# Side-chain replacements in a minibinder against SixA

The target is the phosphohistidine phosphatase SixA from a Thiotrichaceae bacterium.

Target sequence: MTINRLYFAQHGLAVDKTKNSDRPLSASGIEQTELMAAQLSKQQITISKIFHSGKLRASQTADIFAKRLSVAAVSAVDYLSPNSDISIVTALLDTDAALYVGHLPHIDKFTSTLLTGDENKSIIYFQNSGVLCLESTPQNFQVKWYLTPAQLVL

Starting binder sequence: MLTEEEQAMALFLRGMGYDDDEIENSLKSPKYIRSRAASVLGLSDPPAPTIDEILRAARRAAAR

Folding the sequences together gives this model.
């Protein structure tokens, strides 16, 4: 399987754990994630499968994208947990056009490894519900685009 | 109990927009935080930033 594109999202804004320990998406988190999903649908972005951490805020984010983009395959995976070891994650990449819904710092370390080879060399200022598109090169990945809710209200 | 460095790191991450869970999880990876703070200050390939430098990065992040 050849991987040409990968997509990464930080989960939408979630309710504070002191208000609800399950940390579901807040009203604004839902709204911003819906805005992103609508924009990706309008641009005819194709997502083959969505992986998420299994945390409620990540699964709700994944479900919003899946519904709007008509993605049938949505799976929880252990390697997207907030503290998962980055060294094993890159070996588990096997799905072209997949969307990964994760958490800081993990998704930042994950994408930094793909972009630079060093999980500590961060170049993306992640925003909740933002979607990063990486495109493969012979050696690594490059950022093709990064779209965030803030850009959609301009 | 957070060390003086960890308190500075938490403040920096707060300025970067991290929530409480993200800060807690990030504090388990101090090299990651130091690298981000150094980048915000424009420090290239240096020794680890001092606590004062991390606090300066926090002020820059909060001003965003």
């Amino acid at each position: 399987m050849t991987i040409n594109r990968l997509y990464f999202a930080q989960h939408g804004l979630a309710v504070d754990k002191t208000k609800n320990s399950d940390r579901p998406l807040s009203a604004s988190g839902i709204e911003q994630t819906e805005l992103m999903a609508a924009q990706l649908s309008k641009q005819q972005i194709t997502i083959s499968k969505i992986f998420h951490s299994g945390k409620l805020r990540a699964s709700q984010t994944a479900d919003i994208f899946a519904k709007r983009l008509s993605v049938a395959a949505v799976s929880a995976v252990d390697y997207l947990s907030p503290n998962s070891d980055i060294s094993i994650v890159t070996a588990l990449l096997d799905t072209d056009a997949a969307l990964y819904v994760g958490h800081l710092p993990h998704i930042d370390k994950f994408t930094s490894t793909l972009l630079t080879g060093d999980e500590n060399k961060s170049i993306i200022y992640f925003q909740n519900s933002g979607v990063l598109c990486l495109e493969s090169t012979p050696q690594n990945f490059q950022v093709k685009w990064y779209l965030t809710p803030a850009q959609l209200v301009l | 109990m957070l060390t003086e460095e960890e308190q500075a790191m938490a403040l920096f991450l707060r300025g970067m927009g991290y929530d409480d869970d993200e800060i807690e999880n990030s504090l388990k990876s101090p090299k990651y935080i130091r690298s981000r703070a150094a980048s915000v200050l424009g420090l290239s390939d240096p020794p680890a930033p001092t606590i004062d430098e991390i606090l300066r990065a926090a002020r820059r992040a909060a001003a965003r």

All structures and binding effects described here are computed predictions, not measurements.

## 1. R64I

The binder's C-terminal R64 rests against target Y125 in the starting design, which serves as the first reference. After replacement with isoleucine, predicted binding holds steady. I64 only grazes Y125, and the salt bridge between binder E24 and target K17 also disappears, suggesting that neither contact contributes much. The reference is unchanged.

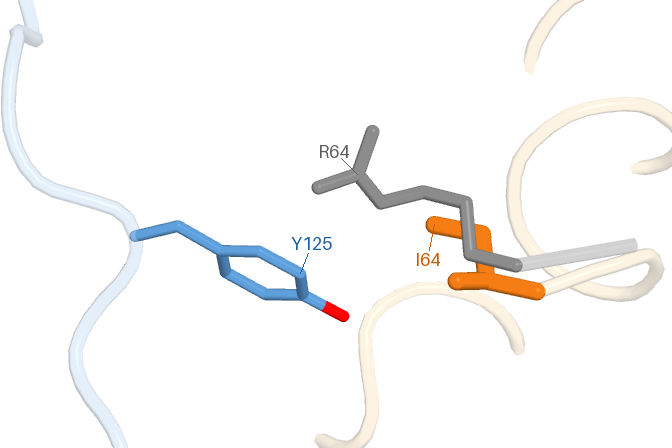
R64I beside target Y125, with the old side chain in gray, the new one in orange and target residues in blue. Each close-up shows one of several predicted models, with close polar atoms joined by dashes; only those that persist from model to model count as bonds in the text.

## 2. D19F, K28R, K31R and S35Y

Binder D19 forms a salt bridge with target R23, while K28 and K31 brush target N83 and N120, respectively. Binder S35 lies against N120 and hydrogen-bonds to its backbone. With these replacements in place, the target is predicted to be engaged far worse than by the reference. No reliable binding mode emerges. Losing the acid at 19 or crowding position 35 could be responsible, but their effects cannot be separated.

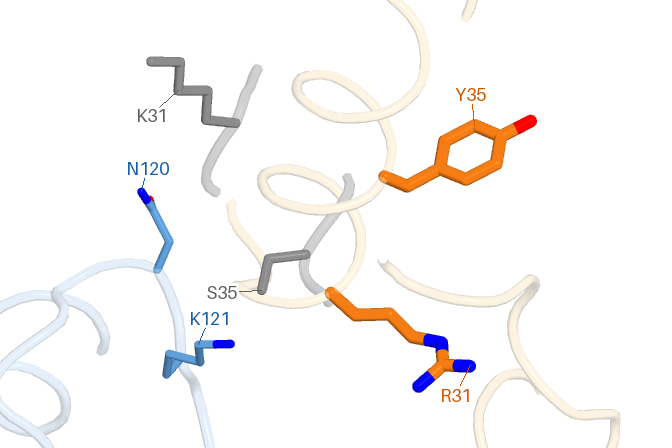
S35Y and K31R near target N120 and K121, with the variant overlaid on the reference pose.

## 3. E24A

E24, in the binder's second helix, pairs with target K17. Predicted affinity is essentially unaltered by E24A. Alanine makes no lasting contact, so the salt bridge appears dispensable, perhaps because binder D21 also pairs with K17. The reference stays.

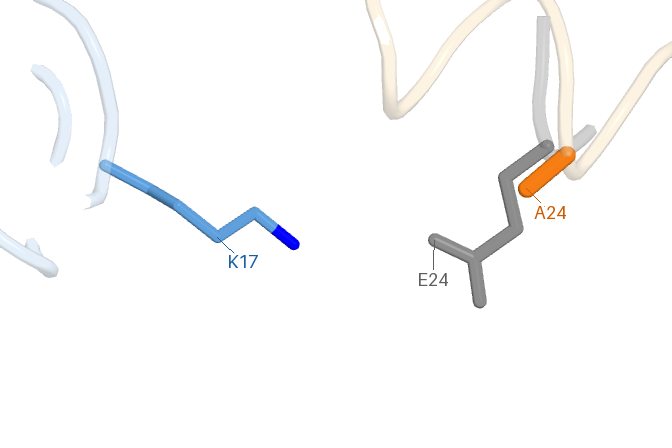
E24A beside target K17.

## 4. E24D

This replacement shortens the same binder acid, the partner of target K17, by one methylene. Modelled binding stays level with the reference, which is retained. D24 keeps the charge but has no persistent target contact, again suggesting that this ion pair matters little.

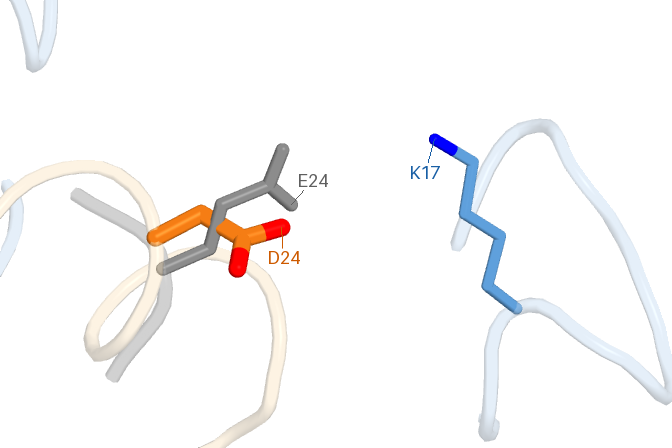
E24D beside target K17.

## 5. Y18F, E24P, R36A and V40A

Binder Y18 lies against target L104, E24 pairs with target K17, and V40 skims target Y125. Binder R36 forms a salt bridge with target D108, hydrogen-bonds to S122, and leans on S122 and Y125. The variant is expected to engage the target far less well than the reference, and it cannot be placed with confidence. Alanine cannot pair with D108, and proline may disrupt the second helix, though neither explanation is tested alone.

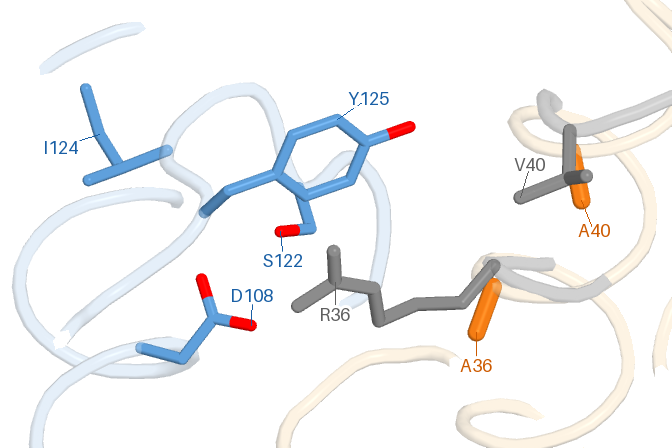
R36A and V40A overlaid on the reference pose, near target D108, S122, I124 and Y125.

## 6. D21K, N25M, K31Q and S35D

Binder D21 forms salt bridges with target K17, R23 and R57, and binder N25 touches target P82 and hydrogen-bonds to N83. Binder K31 and S35 adjoin target N120, the serine bonding to its backbone. Predicted affinity is severely compromised, and the binder's position becomes uncertain. A lysine facing a basic cluster is a plausible cause, although the other replacements may contribute.

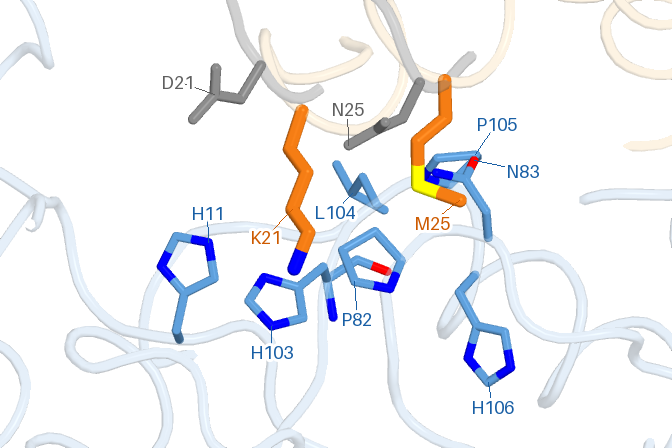
D21K and N25M overlaid on the reference pose, near target H11, P82, N83 and H103.

## 7. Y18L, D21Y, Y32W and R64K

Binder Y18 and R64 contact target L104 and Y125, respectively, and D21 pairs with the target's basic cluster. Binder Y32 lies across target P105, D108 and K109, hydrogen-bonding to D108 and making a backbone hydrogen bond with N120. Computed binding deteriorates sharply versus the reference, with no dependable pose. The variant removes both the charge at 21 and the hydroxyl at 32, and either loss could matter.

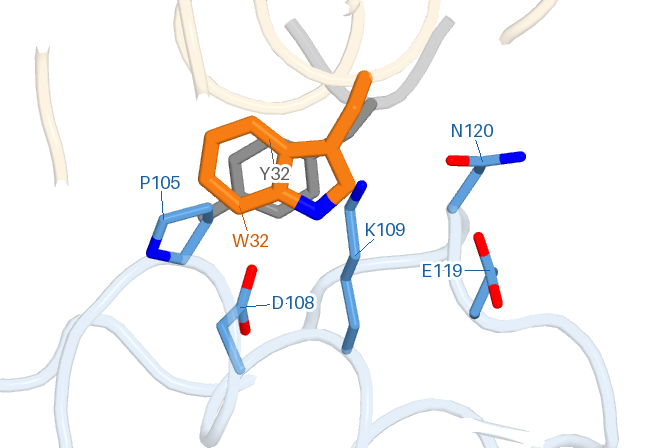
Y32W near target P105, D108, K109 and N120.

## 8. K31E

K31, in the binder's third helix, makes only glancing contact with target N120. With K31E in place, the target is predicted to be engaged better than by the reference. E31 settles against N120. An acid may also suit the nearby target lysines better than another lysine does, although no new salt bridge appears. This variant becomes the reference.

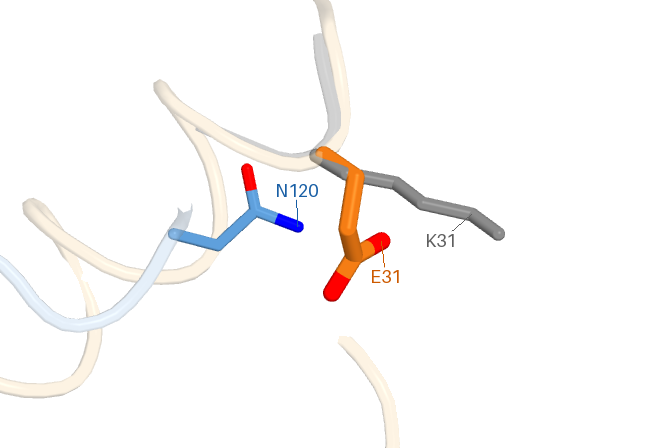
K31E beside target N120.

## 9. E31T

The binder's new E31 rests on target N120. Predicted affinity is compromised when threonine replaces it. T31 still lies against N120, and binder K28 gains a hydrogen bond to target N83, so the contacts do not explain the decline. Glutamate's charge may matter, or threonine's β-branching may suit the helix poorly. E31 is kept.

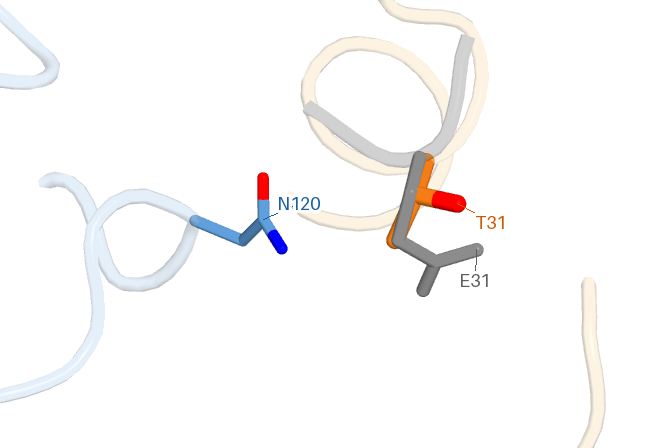
E31T beside target N120.

## 10. D19N, S26V, K28E and R36L

Binder D19 and R36 form salt bridges with target R23 and D108, respectively. Binder S26 sits against target P105, and K28 just reaches target N83. Modelled binding falls far below that of the reference, and no convincing complex forms. Neutralizing both charged partners is a likely cause, though the replacements at 26 and 28 cannot be excluded.

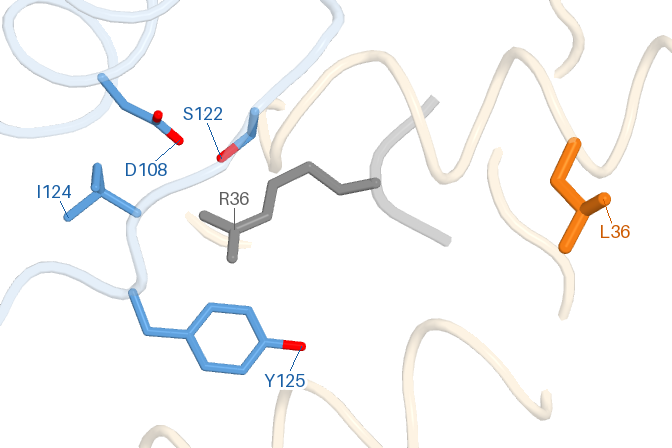
R36L overlaid on the reference pose, near target D108, S122, I124 and Y125.

## 11. E24G

In the current reference, binder E24 only brushes target K17. With glycine in its place, the target is predicted to be engaged about as well as before. G24 has no stable contact, and together with the alanine and aspartate variants this suggests that the interface needs no side chain here. The reference retains E24.

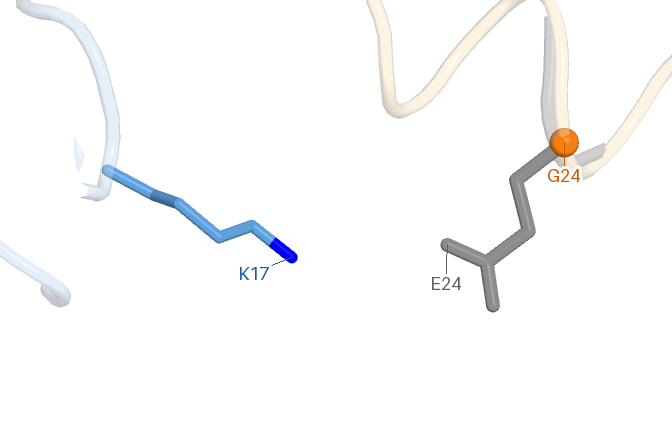
E24G beside target K17.

## 12. E24D, S26Y, Y32V and R36Y

Binder E24 grazes target K17, S26 touches target P105, and Y32 and R36 both make polar contacts with target D108. Expected affinity is greatly reduced, and the binding mode is unresolved. E24D was neutral alone in the starting design, so the likelier causes are the loss of D108's partners or added bulk against P105.

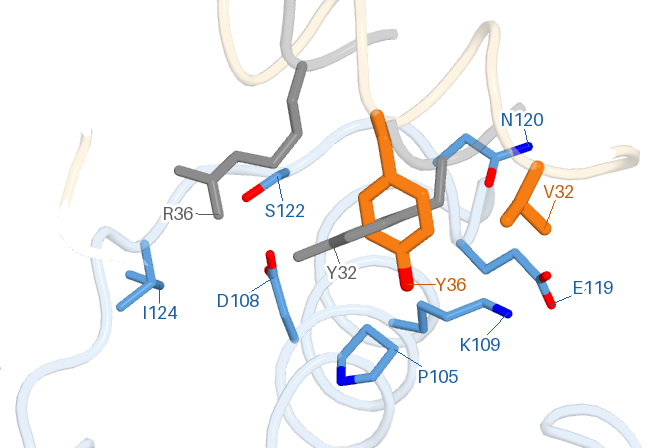
Y32V and R36Y overlaid on the reference pose, near target P105, D108, K109 and S122.

## 13. Y18L, D19E, E24N and E31F

Binder Y18 contacts target L104, D19 pairs with target R23, E24 skims target K17, and E31 rests on target N120. Predicted binding deteriorates markedly versus the reference, leaving no trustworthy pose. Phenylalanine removes the glutamate favored at 31, while the replacements at 18 and 19 may alter the fit of their loop. Their individual effects are unknown.

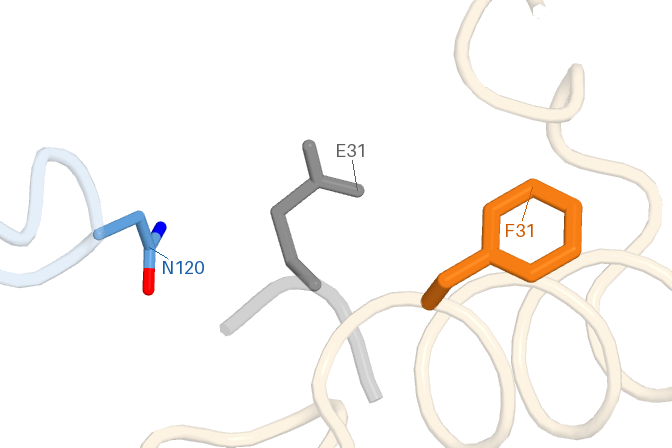
E31F overlaid on the reference pose, beside target N120.

## 14. A48G

A48 lies in a binder loop and has no sustained contact with the target. With A48G in place, the target is predicted to be engaged better than by the reference. G48 makes no sustained contact either, so the interface offers no explanation, though glycine may let the loop adopt a more favorable conformation. This variant becomes the reference.

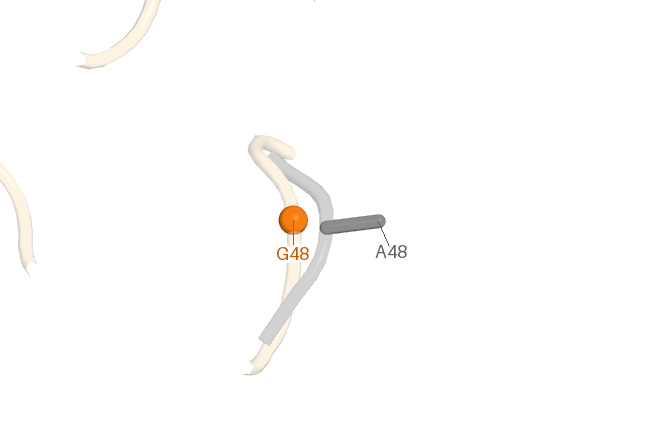
A48G, with no target residue close enough to be drawn.

## 15. N25W, I33T, R36K and P46A

Binder N25 touches target P82 and hydrogen-bonds to N83. Binder R36 pairs with target D108 and lies against S122 and Y125, whereas binder I33 and P46 have no regular target contact. Predicted affinity is improved, and all four replacements enter the reference.

W25 gives up the bond to N83 but spreads across target K55, P82 and H103. K36 preserves the D108 salt bridge and hydrogen-bonds to target S122 and the backbone of I124. Binder E22 gains a hydrogen bond to the backbone of target L104, while T33 and A46 remain out of steady contact. The broad indole surface and the lysine's polar contacts are plausible contributors, but no single replacement can be credited.

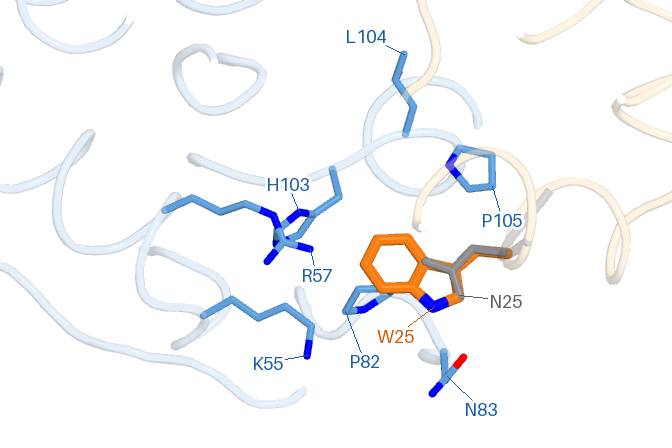
N25W near target K55, P82, N83 and H103.

## 16. Y32M

Binder Y32 covers target P105, D108 and K109, with hydrogen bonds to D108 and N120. On replacement with methionine, computed binding deteriorates steeply versus the reference.

M32 touches K109 and N120 but loses P105, D108 and the hydrogen bonds. Binder S35 no longer rests on N120, and K36 loses its bond to the target I124 backbone. Closer contact between binder D19 and target R23 does not compensate. Tyrosine probably succeeds by combining a rigid ring with a hydroxyl that reaches D108, a combination also absent from the tryptophan and valine variants. Y32 is retained.

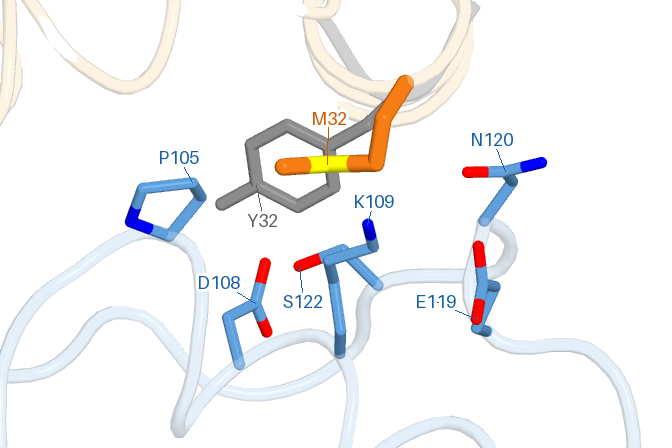
Y32M near target P105, D108, K109 and N120.

## 17. E22K

Binder E22 lies along target L104 and hydrogen-bonds to its backbone and to target Q10. With E22K in place, the target is expected to be engaged far worse than by the reference, and no credible pose remains. Lysine's ammonium group cannot accept hydrogen bonds as the carboxylate does, and it probably brings an unfavorable charge near the target's basic cluster. E22 stays.

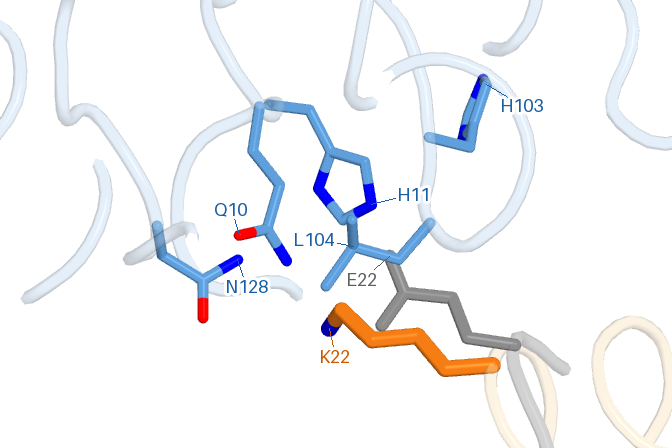
E22K near target Q10, H11, H103 and L104.

## 18. E22D, E31H, Y32L and R64I

Binder E22 bonds to target Q10 and L104, E31 now only grazes target N120, Y32 spans the target patch around D108, and R64 rests on target Y125. Predicted affinity is heavily compromised, with no well-defined binding mode. Leucine lacks the same ring and hydroxyl as methionine, and aspartate may be too short to reach E22's partners. These causes cannot be distinguished, and the reference is unchanged.

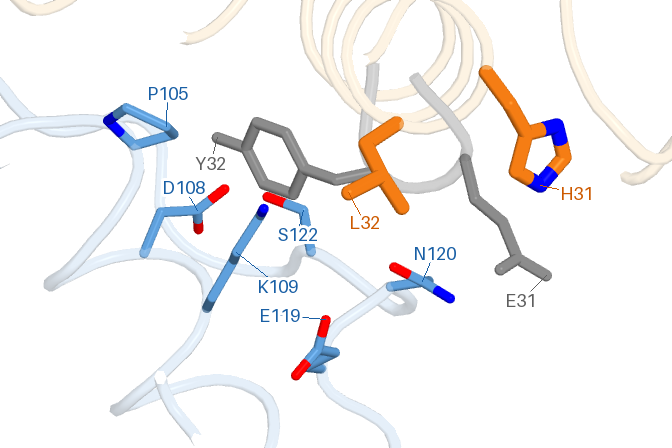
Y32L and E31H near target P105, D108, K109 and N120.

## What the predictions favor against SixA

The best design is variant 15, which carries N25W, K31E, I33T, R36K, P46A and A48G and is predicted to bind far better than the starting design.

Final binder sequence: MLTEEEQAMALFLRGMGYDDDEIEWSLKSPEYTRSKAASVLGLSDAPGPTIDEILRAARRAAAR

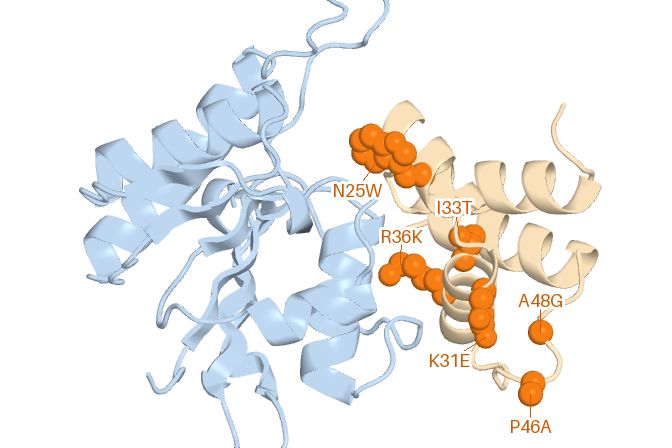
The final complex, with the target in pale blue, the binder in pale orange and side chains that differ from the start as orange spheres.

Single replacements give the clearest evidence for binder positions 22 and 32. The predictions favor glutamate at 22, bonding to target Q10 and the L104 backbone, and tyrosine at 32, covering target P105 and K109 while bonding to D108. They also prefer glutamate to lysine or threonine at 31 and, for unclear reasons, glycine to alanine at 48.

Other preferences rest on modelled contacts and combined replacements. Acids at binder positions 19 and 21 complement the target's K17, R23 and R57, and a basic residue at 36 pairs with target D108. Tryptophan at 25 fits against target K55, P82 and H103. Binder Y18 lies on target L104, and small serines at 26 and 35 fit beside target P105 and N120. Binder position 24 accepts alanine, aspartate or glycine, and 64 accepts isoleucine.

The predictions argue against reversing the charge at 22 or giving up the tyrosine at 32 and, less directly, against removing the acids at 19 and 21 or the positive charge at 36.